User: What surface of the target, the TC1D2 protein, does this antibody Fv cover at the start? Here are the sequences.

Target: RCVNCAVYVLYVLRFRPAVVSGCIRELVREQLSGETYDSERSADLAQTLSAHITARLKELGLDRYKLIVQVVIGEQRGEGVQMASRCFWDADTDSCAKDVYMNDSLFCVAAVFGVYYY

Starting design: VH: EVQLVESGGGVVQPGRSLRLSCAASGFTFSDFAMHWVRQAPGKGLEWVAVISRLGSEKYYADSVKGRFTISRDNSKSTLYLQMNNLRAEDTAVYYCARPMDPEEAKGGSNEVGLAYWGQGTLVTVSS VL: QSVLTQPPSVSAAPGQKVTISCSGSSSIDEDIEFSWYQQLPGTAPKLLIYDNNERPSGIPDRFSGSKSGTSATLGITGLQTGDEADYYCGTVDLSLDAFVFGGGTKLTVL

Predicted starting complex, target first:
């Protein structure tokens, strides 16, 4: 269930990272709960998850934003992973939301970047 | 030209059910969330419900929760309101409404309002 | 105990100006914008103002809107007899997951 997604259905247009992160979190857990890492299946899951996130956000709206959806799924092998991103954008209007999921077999980082356009 | 035409209103007894329809034309129906708004005779506007573009999200005013169901059929460009267990206080003109297209809004806008309305359909609940 | 409170009526002579207030309860988020609607007798509502102060195409600039905190104001200058109508403010109340209207204000042009 998307927490506070009513804002977008009611046409409050601003990207709200907490709301978008909640939407990401629900979709990630819906798709990846109980999954184990497999190189072919995990690649398919990453593509499917990115499509589901895109479709959900398009249904909600965010019509004044260009959205970038990034999904990474990796195997839990006991090695550390550090991910960073750096964007040159307008801090007043542009934003990012993300969620991190882990189970015993895999990890997932899903992020949505919103770049406002006039 | 955007057009919204409500139908299905009528006179019904308390406790009965009624289904309203709103036929949409002149725009891509599936691109917009859609609303129902009602107005009791001589009274103000009361927002009733909204449904998201593909129907996965529905929100209702407290006064109708559990009794009314909003739905849509995008292949027919039609919005519905199923009204069960009707009460006298549900007597009103029911409007369907569509938001302003955010792409037609001034750049930098943070919210749009309900720009398109039908002419309404009257529901009368009386013994 | 409305979420949005408006005066029941206001009046002024042709050519004058009037303001209509809309006071939000504590449940209203200051980061959420207001819209205003005009309802002429016997007609469906019409959007006058969105995003606190923006006019849709076709709305003359004698209609204006503003917001302060959780309260909004509609201003009408150069009043005409055709402005005699009911006026409603509207906004999103996130605590209710709902859109809400004020109770409406009847404008009489004397």
């Amino acid at each position: 269930r998307c927490v506070n997604c009513a804002v977008y259905v009611l046409y409050v247009l601003r990207f709200r990272p907490a709301v978008v992160s909640g939407c990401i979190r629900e979709l990630v857990r819906e798709q990846l709960s109980g999954e184990t890492y497999d190189s072919e299946r995990s690649a398919d899951l990453a593509q499917t998850l990115s499509a589901h996130i895109t479709a959900r956000l398009k249904e909600l709206g965010l019509d004044r934003y260009k959205l970038i959806v990034q999904v990474v799924i990796g195997e839990q092998r006991g090695e550390g992973v550090q991910m960073a991103s750096r964007c040159f954008w307008d801090a007043d209007t542009d934003s990012c939301a993300k969620d991190v999921y882990m189970n015993d077999s895999l990890f997932c980082v899903a992020a949505v970047f919103g770049v406002y356009y006039y | 030209e955007v057009q919204l035409v409500e139908s299905g209103g009528g006179v019904v007894q308390p406790g009965r059910s009624l289904r309203l329809s709103c036929a949409a034309s002149g725009f891509t129906f599936s691109d917009f969330a859609m609303h129902w708004v009602r107005q009791a005779p001589g009274k103000g506007l009361e927002w009733v419900a909204v449904i998201s573009r593909l129907g996965s999200e529905k929100y209702y005013a407290d006064s109708v929760k559990g009794r009314f169901t909003i739905s849509r059929d995008n292949s027919k460009s039609t919005l519905y309101l199923q009204m069960n267990n009707l009460r006298a206080e549900d007597t009103a003109v029911y409007y369907c409404a569509r938001p302003m297209d955010p792409e037609e809004a001034k750049g930098g806008s943070n919210e749009v309002g309900l720009a398109y309305w039908g002419q309404g359909t009257l529901v009368t609940v009386s013994s | 105990q409305s979420v949005l409170t408006q005066p029941p009526s206001v009046s002024a002579a042709p050519g004058q100006k009037v303001t209509i207030s809309c006071s939000g309860s504590s449940s209203i988020d200051e980061d959420i914008e207001f819209s205003w609607y005009q309802q002429l007798p016997g007609t469906a509502p019409k959007l006058l103002i969105y995003d606190n102060n923006e006019r849709p195409s076709g709305i003359p600039d004698r209609f204006s809107g503003s917001k302060s905190g959780t309260s909004a104001t509609l201003g009408i200058t150069g009043l005409q007899t055709g402005d005699e109508a009911d006026y409603y403010c509207g906004t999103v109340d996130l605590s209710l997951d709902a859109f809400v209207f004020g109770g409406g204000t009847k404008l009489t042009v004397l």

Expert: It covers a largely hydrophobic stretch near the target's N terminus, from Ala6 to Leu13, and a neighbouring acidic patch at Glu59 and Asp63. Heavy CDR-H2 faces Glu59, CDR-H3 runs along Tyr11 to Leu13, and the light chain meets Ala6, Val7, Leu10 and Val12. Numbering is sequential along each chain, with no antibody scheme applied. All structures and binding outcomes here are computed predictions, and none is measured.

User: In the first round, could heavy R53S, M100I and N110K give a tighter hold?

Expert: No, the predicted hold is far looser. Heavy Arg53 forms a salt bridge with target Asp63, which serine cannot replace. Heavy Met100 only grazes target Tyr11, and heavy Asn110 pairs backbone to backbone with target Leu13. The variant has no reliable pose, so the lost charge is only a suspect. The start remains the working design.

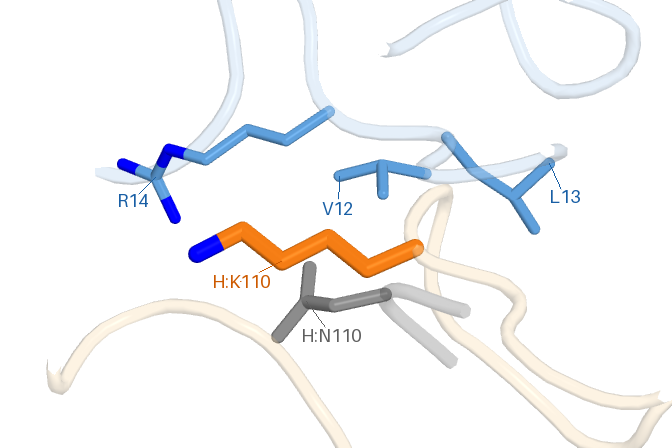
Heavy N110K is overlaid on the earlier pose, with the old side chain gray, the new one orange, and target Val12, Leu13 and Arg14 blue. These views use one predicted model apiece and draw its polar contacts as dashes; the text counts only contacts that most of the models share.

User: Are heavy H35F, V50I and G55A an improvement on the working design?

Expert: No, they are a large predicted step backward. Heavy Val50 rests against target Val9 and Leu10, which heavy His35 brushes, and the backbone of heavy Gly55 hydrogen-bonds to target Glu59. All three substitutions add bulk, so crowding is plausible, but the variant's placement is uncertain.

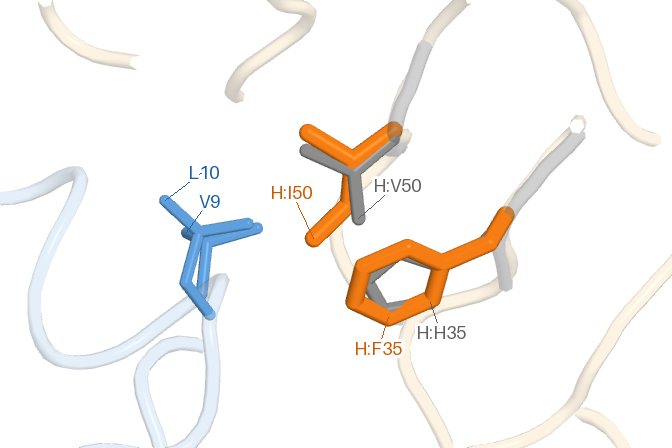
Heavy V50I and H35F are overlaid on the earlier pose near target Val9 and Leu10.

User: How do heavy F32L, L54R and P99I affect the bound state?

Expert: It is predicted to be destabilised. Heavy Pro99 lies against target Tyr11, heavy Phe32 skims it, and heavy Leu54 holds target Glu59 through nonpolar contact and a backbone hydrogen bond. Arginine might seem to suit that glutamate, but no dependable pose shows such a pairing.

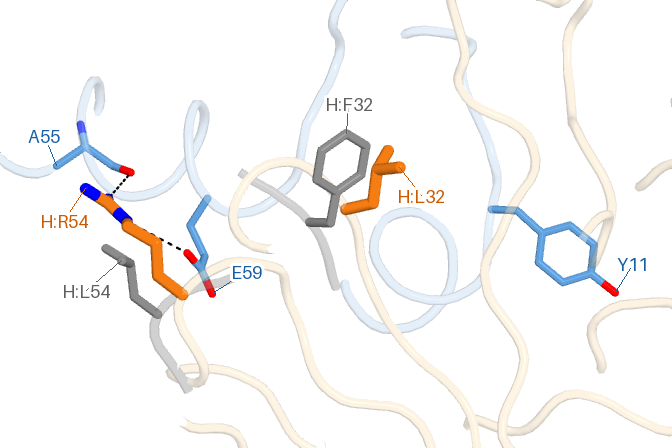
Heavy L54R and F32L are shown with target Tyr11, Ala55 and Glu59.

User: Does heavy N110T with light I32A and D97Y bring stronger binding?

Expert: No, predicted binding weakens. Light Ile32 covers target Val12, light Asp97 touches target Ala6, and heavy Asn110 makes its backbone bond to target Leu13. Alanine offers less hydrophobic surface and tyrosine needs more room, though the new contacts are unresolved.

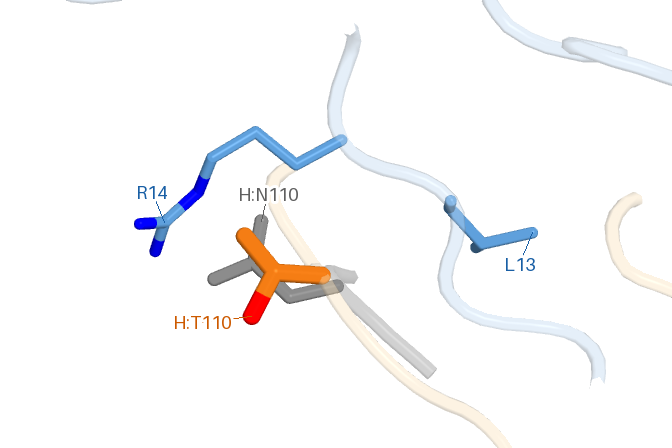
Heavy N110T is shown with target Leu13 and Arg14.

User: Do heavy F32L and E57L with light V92T hurt binding?

Expert: Yes, they are predicted to hurt it. Light Val92 sits against target Leu10 and Val12, and threonine may fit poorly by bringing a hydroxyl to those oily side chains. Heavy Glu57 contacts target Val9, while heavy Phe32 is peripheral. With no settled pose, the causes cannot be separated.

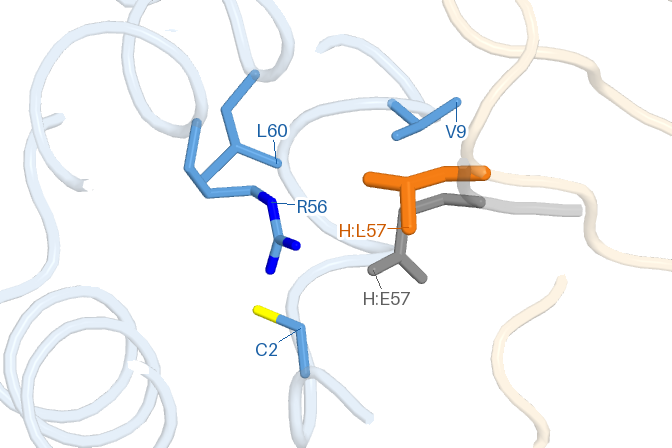
Heavy E57L is shown with target Val9, Arg56 and Leu60.

User: Claim: the variant with heavy G55R, G108S and V112E binds about as well as the working design. True or false?

Expert: False; it is predicted to bind far worse. Heavy Gly55, Gly108 and Val112 make backbone hydrogen bonds to target Glu59, Tyr116 and Tyr11, respectively, and the valine also leans on Tyr11. Replacing glycines may strain the loops, and glutamate puts charge at a nonpolar contact, but no trustworthy pose confirms either idea.

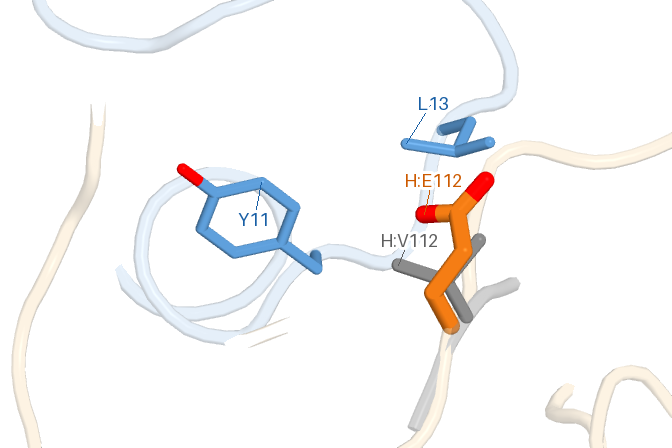
Heavy V112E is overlaid on the earlier pose near target Tyr11 and Leu13.

User: Could heavy V50L, S56H and Y59M tighten the hold?

Expert: No, a far looser hold is expected. Heavy Ser56 hydrogen-bonds to target Glu59 through both backbone and side chain. Heavy Tyr59 bonds to the backbone of target Ala6 and, like heavy Val50, touches target Val9. Methionine lacks that hydroxyl, and histidine may be too large, although the variant cannot be placed reliably.

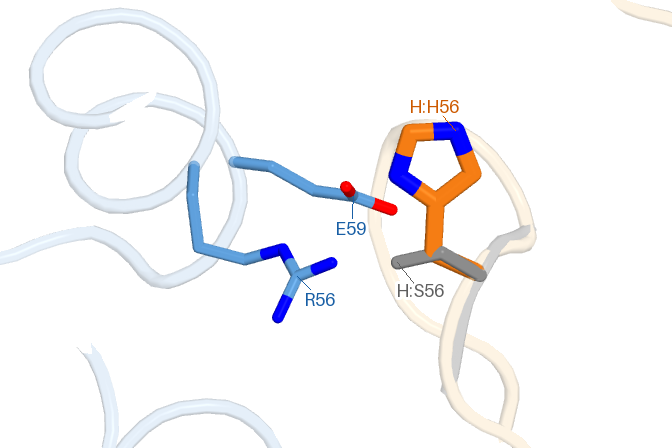
Heavy S56H is overlaid on the earlier pose near target Arg56 and Glu59.

User: Do heavy A33P, L54G and Y59N improve on the working design?

Expert: No, the prediction is a step backward. Heavy Ala33 touches target Tyr11, heavy Leu54 meets target Glu59, and heavy Tyr59 covers target Ala6 and Val9. None of their replacements keeps a consistent contact. Heavy Arg53 also stops resting on Glu59, and light Ile32 and Val92 leave target Val12. A new salt bridge from light Glu33 to target Arg16 apparently cannot compensate.

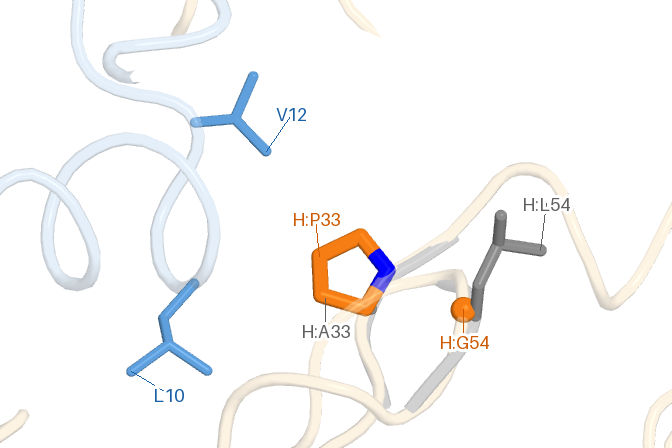
Heavy A33P and L54G are shown near target Leu10 and Val12, with the old binder overlaid on the new pose.

User: What do heavy A33R, P99A and G108K do to the bound state?

Expert: They greatly destabilise it in the prediction. Heavy Ala33 and Pro99 both contact target Tyr11, and the backbone of heavy Gly108 bonds to target Tyr116. Long, charged side chains may not fit where alanine and glycine sit, but the pose is too uncertain to tell.

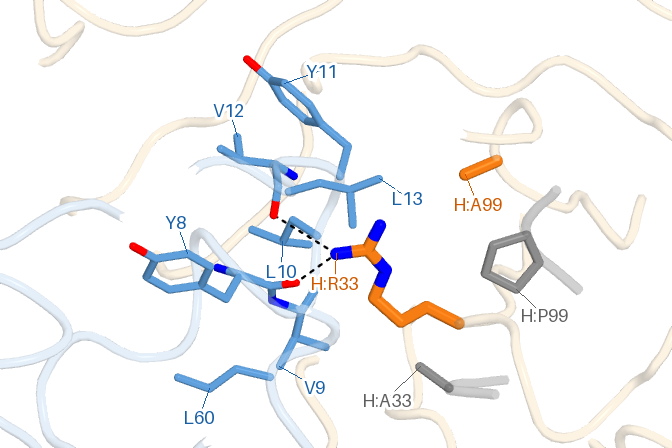
Heavy A33R and P99A are shown with target Tyr8 through Leu13 and Leu60.

User: Do heavy H35S and E111A with light L94N strengthen binding?

Expert: No, computed binding weakens. Heavy Glu111 lies against target Val12, light Leu94 against target Val7, and heavy His35 near target Val9 and Leu10. Smaller or more polar replacements probably cover this hydrophobic stretch less well, though no clear pose emerges.

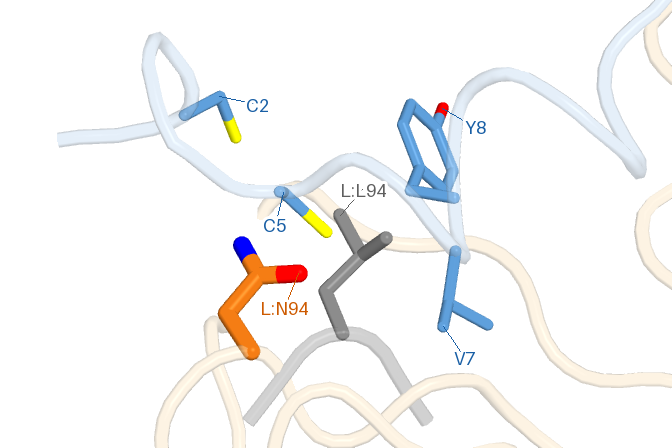
Light L94N is shown with target Cys5, Val7 and Tyr8.

User: Do heavy S52F and E111L with light I32L hurt binding?

Expert: Yes, the predicted harm is large. Heavy Ser52 fits against target Val9 and hydrogen-bonds to target Glu59, whereas phenylalanine is bulky and has no hydroxyl. Heavy Glu111 and light Ile32 both touch target Val12. Where their replacements land is unclear, so the serine change cannot take all the blame.

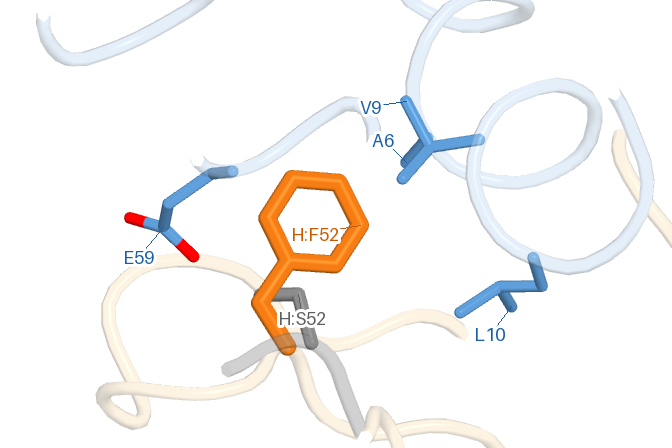
Heavy S52F is shown with target Ala6, Val9, Leu10 and Glu59.

User: Claim: the variant with heavy F32Y and light I32M and V92I binds about as well as the working design. True or false?

Expert: False; it is predicted to bind better, and becomes the working design with all three substitutions. Heavy Tyr32 grazes target Tyr11, as phenylalanine does. Light Met32 gives up target Val12 and just brushes target Arg16, while light Ile92 keeps target Leu10 but loses Val12. Elsewhere, heavy Asn110 gains a hydrogen bond to target Arg14. That bond may help, but the contacts do not clearly explain the gain.

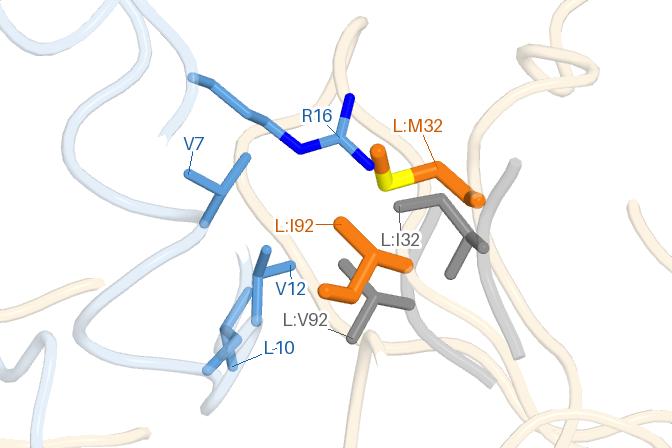
Light V92I and I32M are shown with target Val7, Leu10, Val12 and Arg16.

User: Could heavy L54R, S56K and E57W give a tighter hold?

Expert: No, the modelled hold is far looser. Heavy Leu54 and Ser56 hydrogen-bond to target Glu59, and in the working design heavy Glu57 both touches target Val9 and forms a salt bridge with target Arg56. Tryptophan cannot make that bridge, and the new positive charges may repel Arg56. The variant has no convincing pose to check this against.

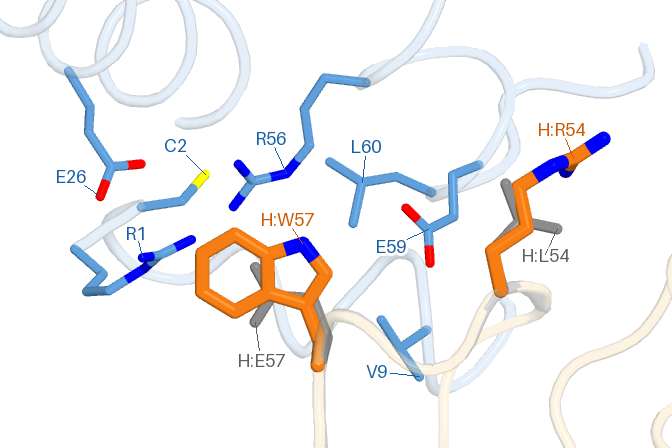
Heavy E57W and L54R are overlaid on the earlier pose near target Val9, Arg56 and Glu59.

User: Are heavy P99K and G107R with light F99L an improvement on the working design?

Expert: Yes, they are a large predicted improvement, and all three are kept. Heavy Lys99 retains proline's contact with target Tyr11 and adds a salt bridge to target Asp63. Where heavy Gly107 merely skims the surface, arginine forms a salt bridge with target Asp90, lies against target Tyr116 and Tyr118, and hydrogen-bonds to Tyr118. Light Leu99 contacts Tyr11, whereas phenylalanine only grazes target Leu10.

Heavy His35 also engages Leu10 and heavy Glu111 reaches Tyr11, while heavy Ala33 loses Tyr11 and light Leu94 loses target Val7. The new charge pairs are a likely reason for the gain, though no substitution is tested alone.

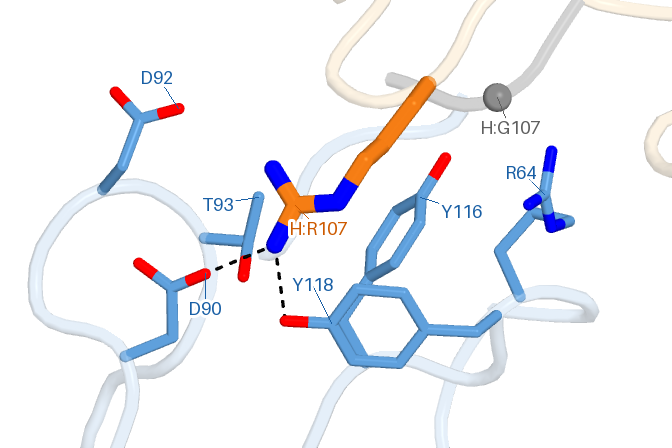
Heavy G107R is shown with target Arg64, Asp90, Tyr116 and Tyr118.

User: Which design is best overall?

Expert: The one from that round, which combines heavy F32Y, P99K and G107R with light I32M, V92I and F99L. It is predicted to bind far better than the start, with a confidently modelled interface.

Final design: VH: EVQLVESGGGVVQPGRSLRLSCAASGFTFSDYAMHWVRQAPGKGLEWVAVISRLGSEKYYADSVKGRFTISRDNSKSTLYLQMNNLRAEDTAVYYCARKMDPEEAKRGSNEVGLAYWGQGTLVTVSS VL: QSVLTQPPSVSAAPGQKVTISCSGSSSIDEDMEFSWYQQLPGTAPKLLIYDNNERPSGIPDRFSGSKSGTSATLGITGLQTGDEADYYCGTIDLSLDALVFGGGTKLTVL

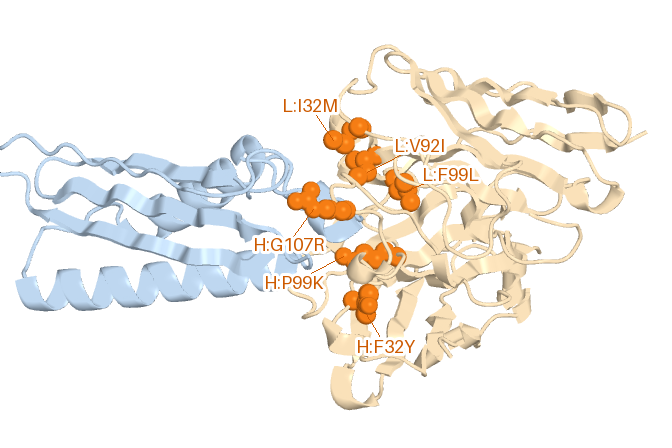
The whole final complex shows the target in pale blue, the binder in pale orange and the changed side chains as orange spheres.

User: What does this target want from a binder?

Expert: The predictions favor hydrophobic cover for target Val9, Leu10 and Tyr11, supplied by heavy Trp47, Val50, Tyr59 and Val112 and light Ile92 and Leu99. Around target Glu59, they favor an intact CDR-H2, with small hydrogen-bonding side chains at heavy Ser52 and Ser56 and backbone bonds from heavy Leu54 and Gly55. Heavy Gly108, Asn110 and Val112 anchor CDR-H3 through further backbone bonds.

Charges appear most useful when they reach a partner: heavy Arg53 and Lys99 with target Asp63, heavy Arg107 with target Asp90, and heavy Glu57 and Glu111 with target Arg56 and Arg16.

The predictions disfavor combinations that put bulky or positive side chains at heavy 52 and 54 to 57, or polar ones in place of heavy Val112 or the hydrophobic residues at light 92 and 94. Because substitutions always come in groups, each single-position preference remains an inference.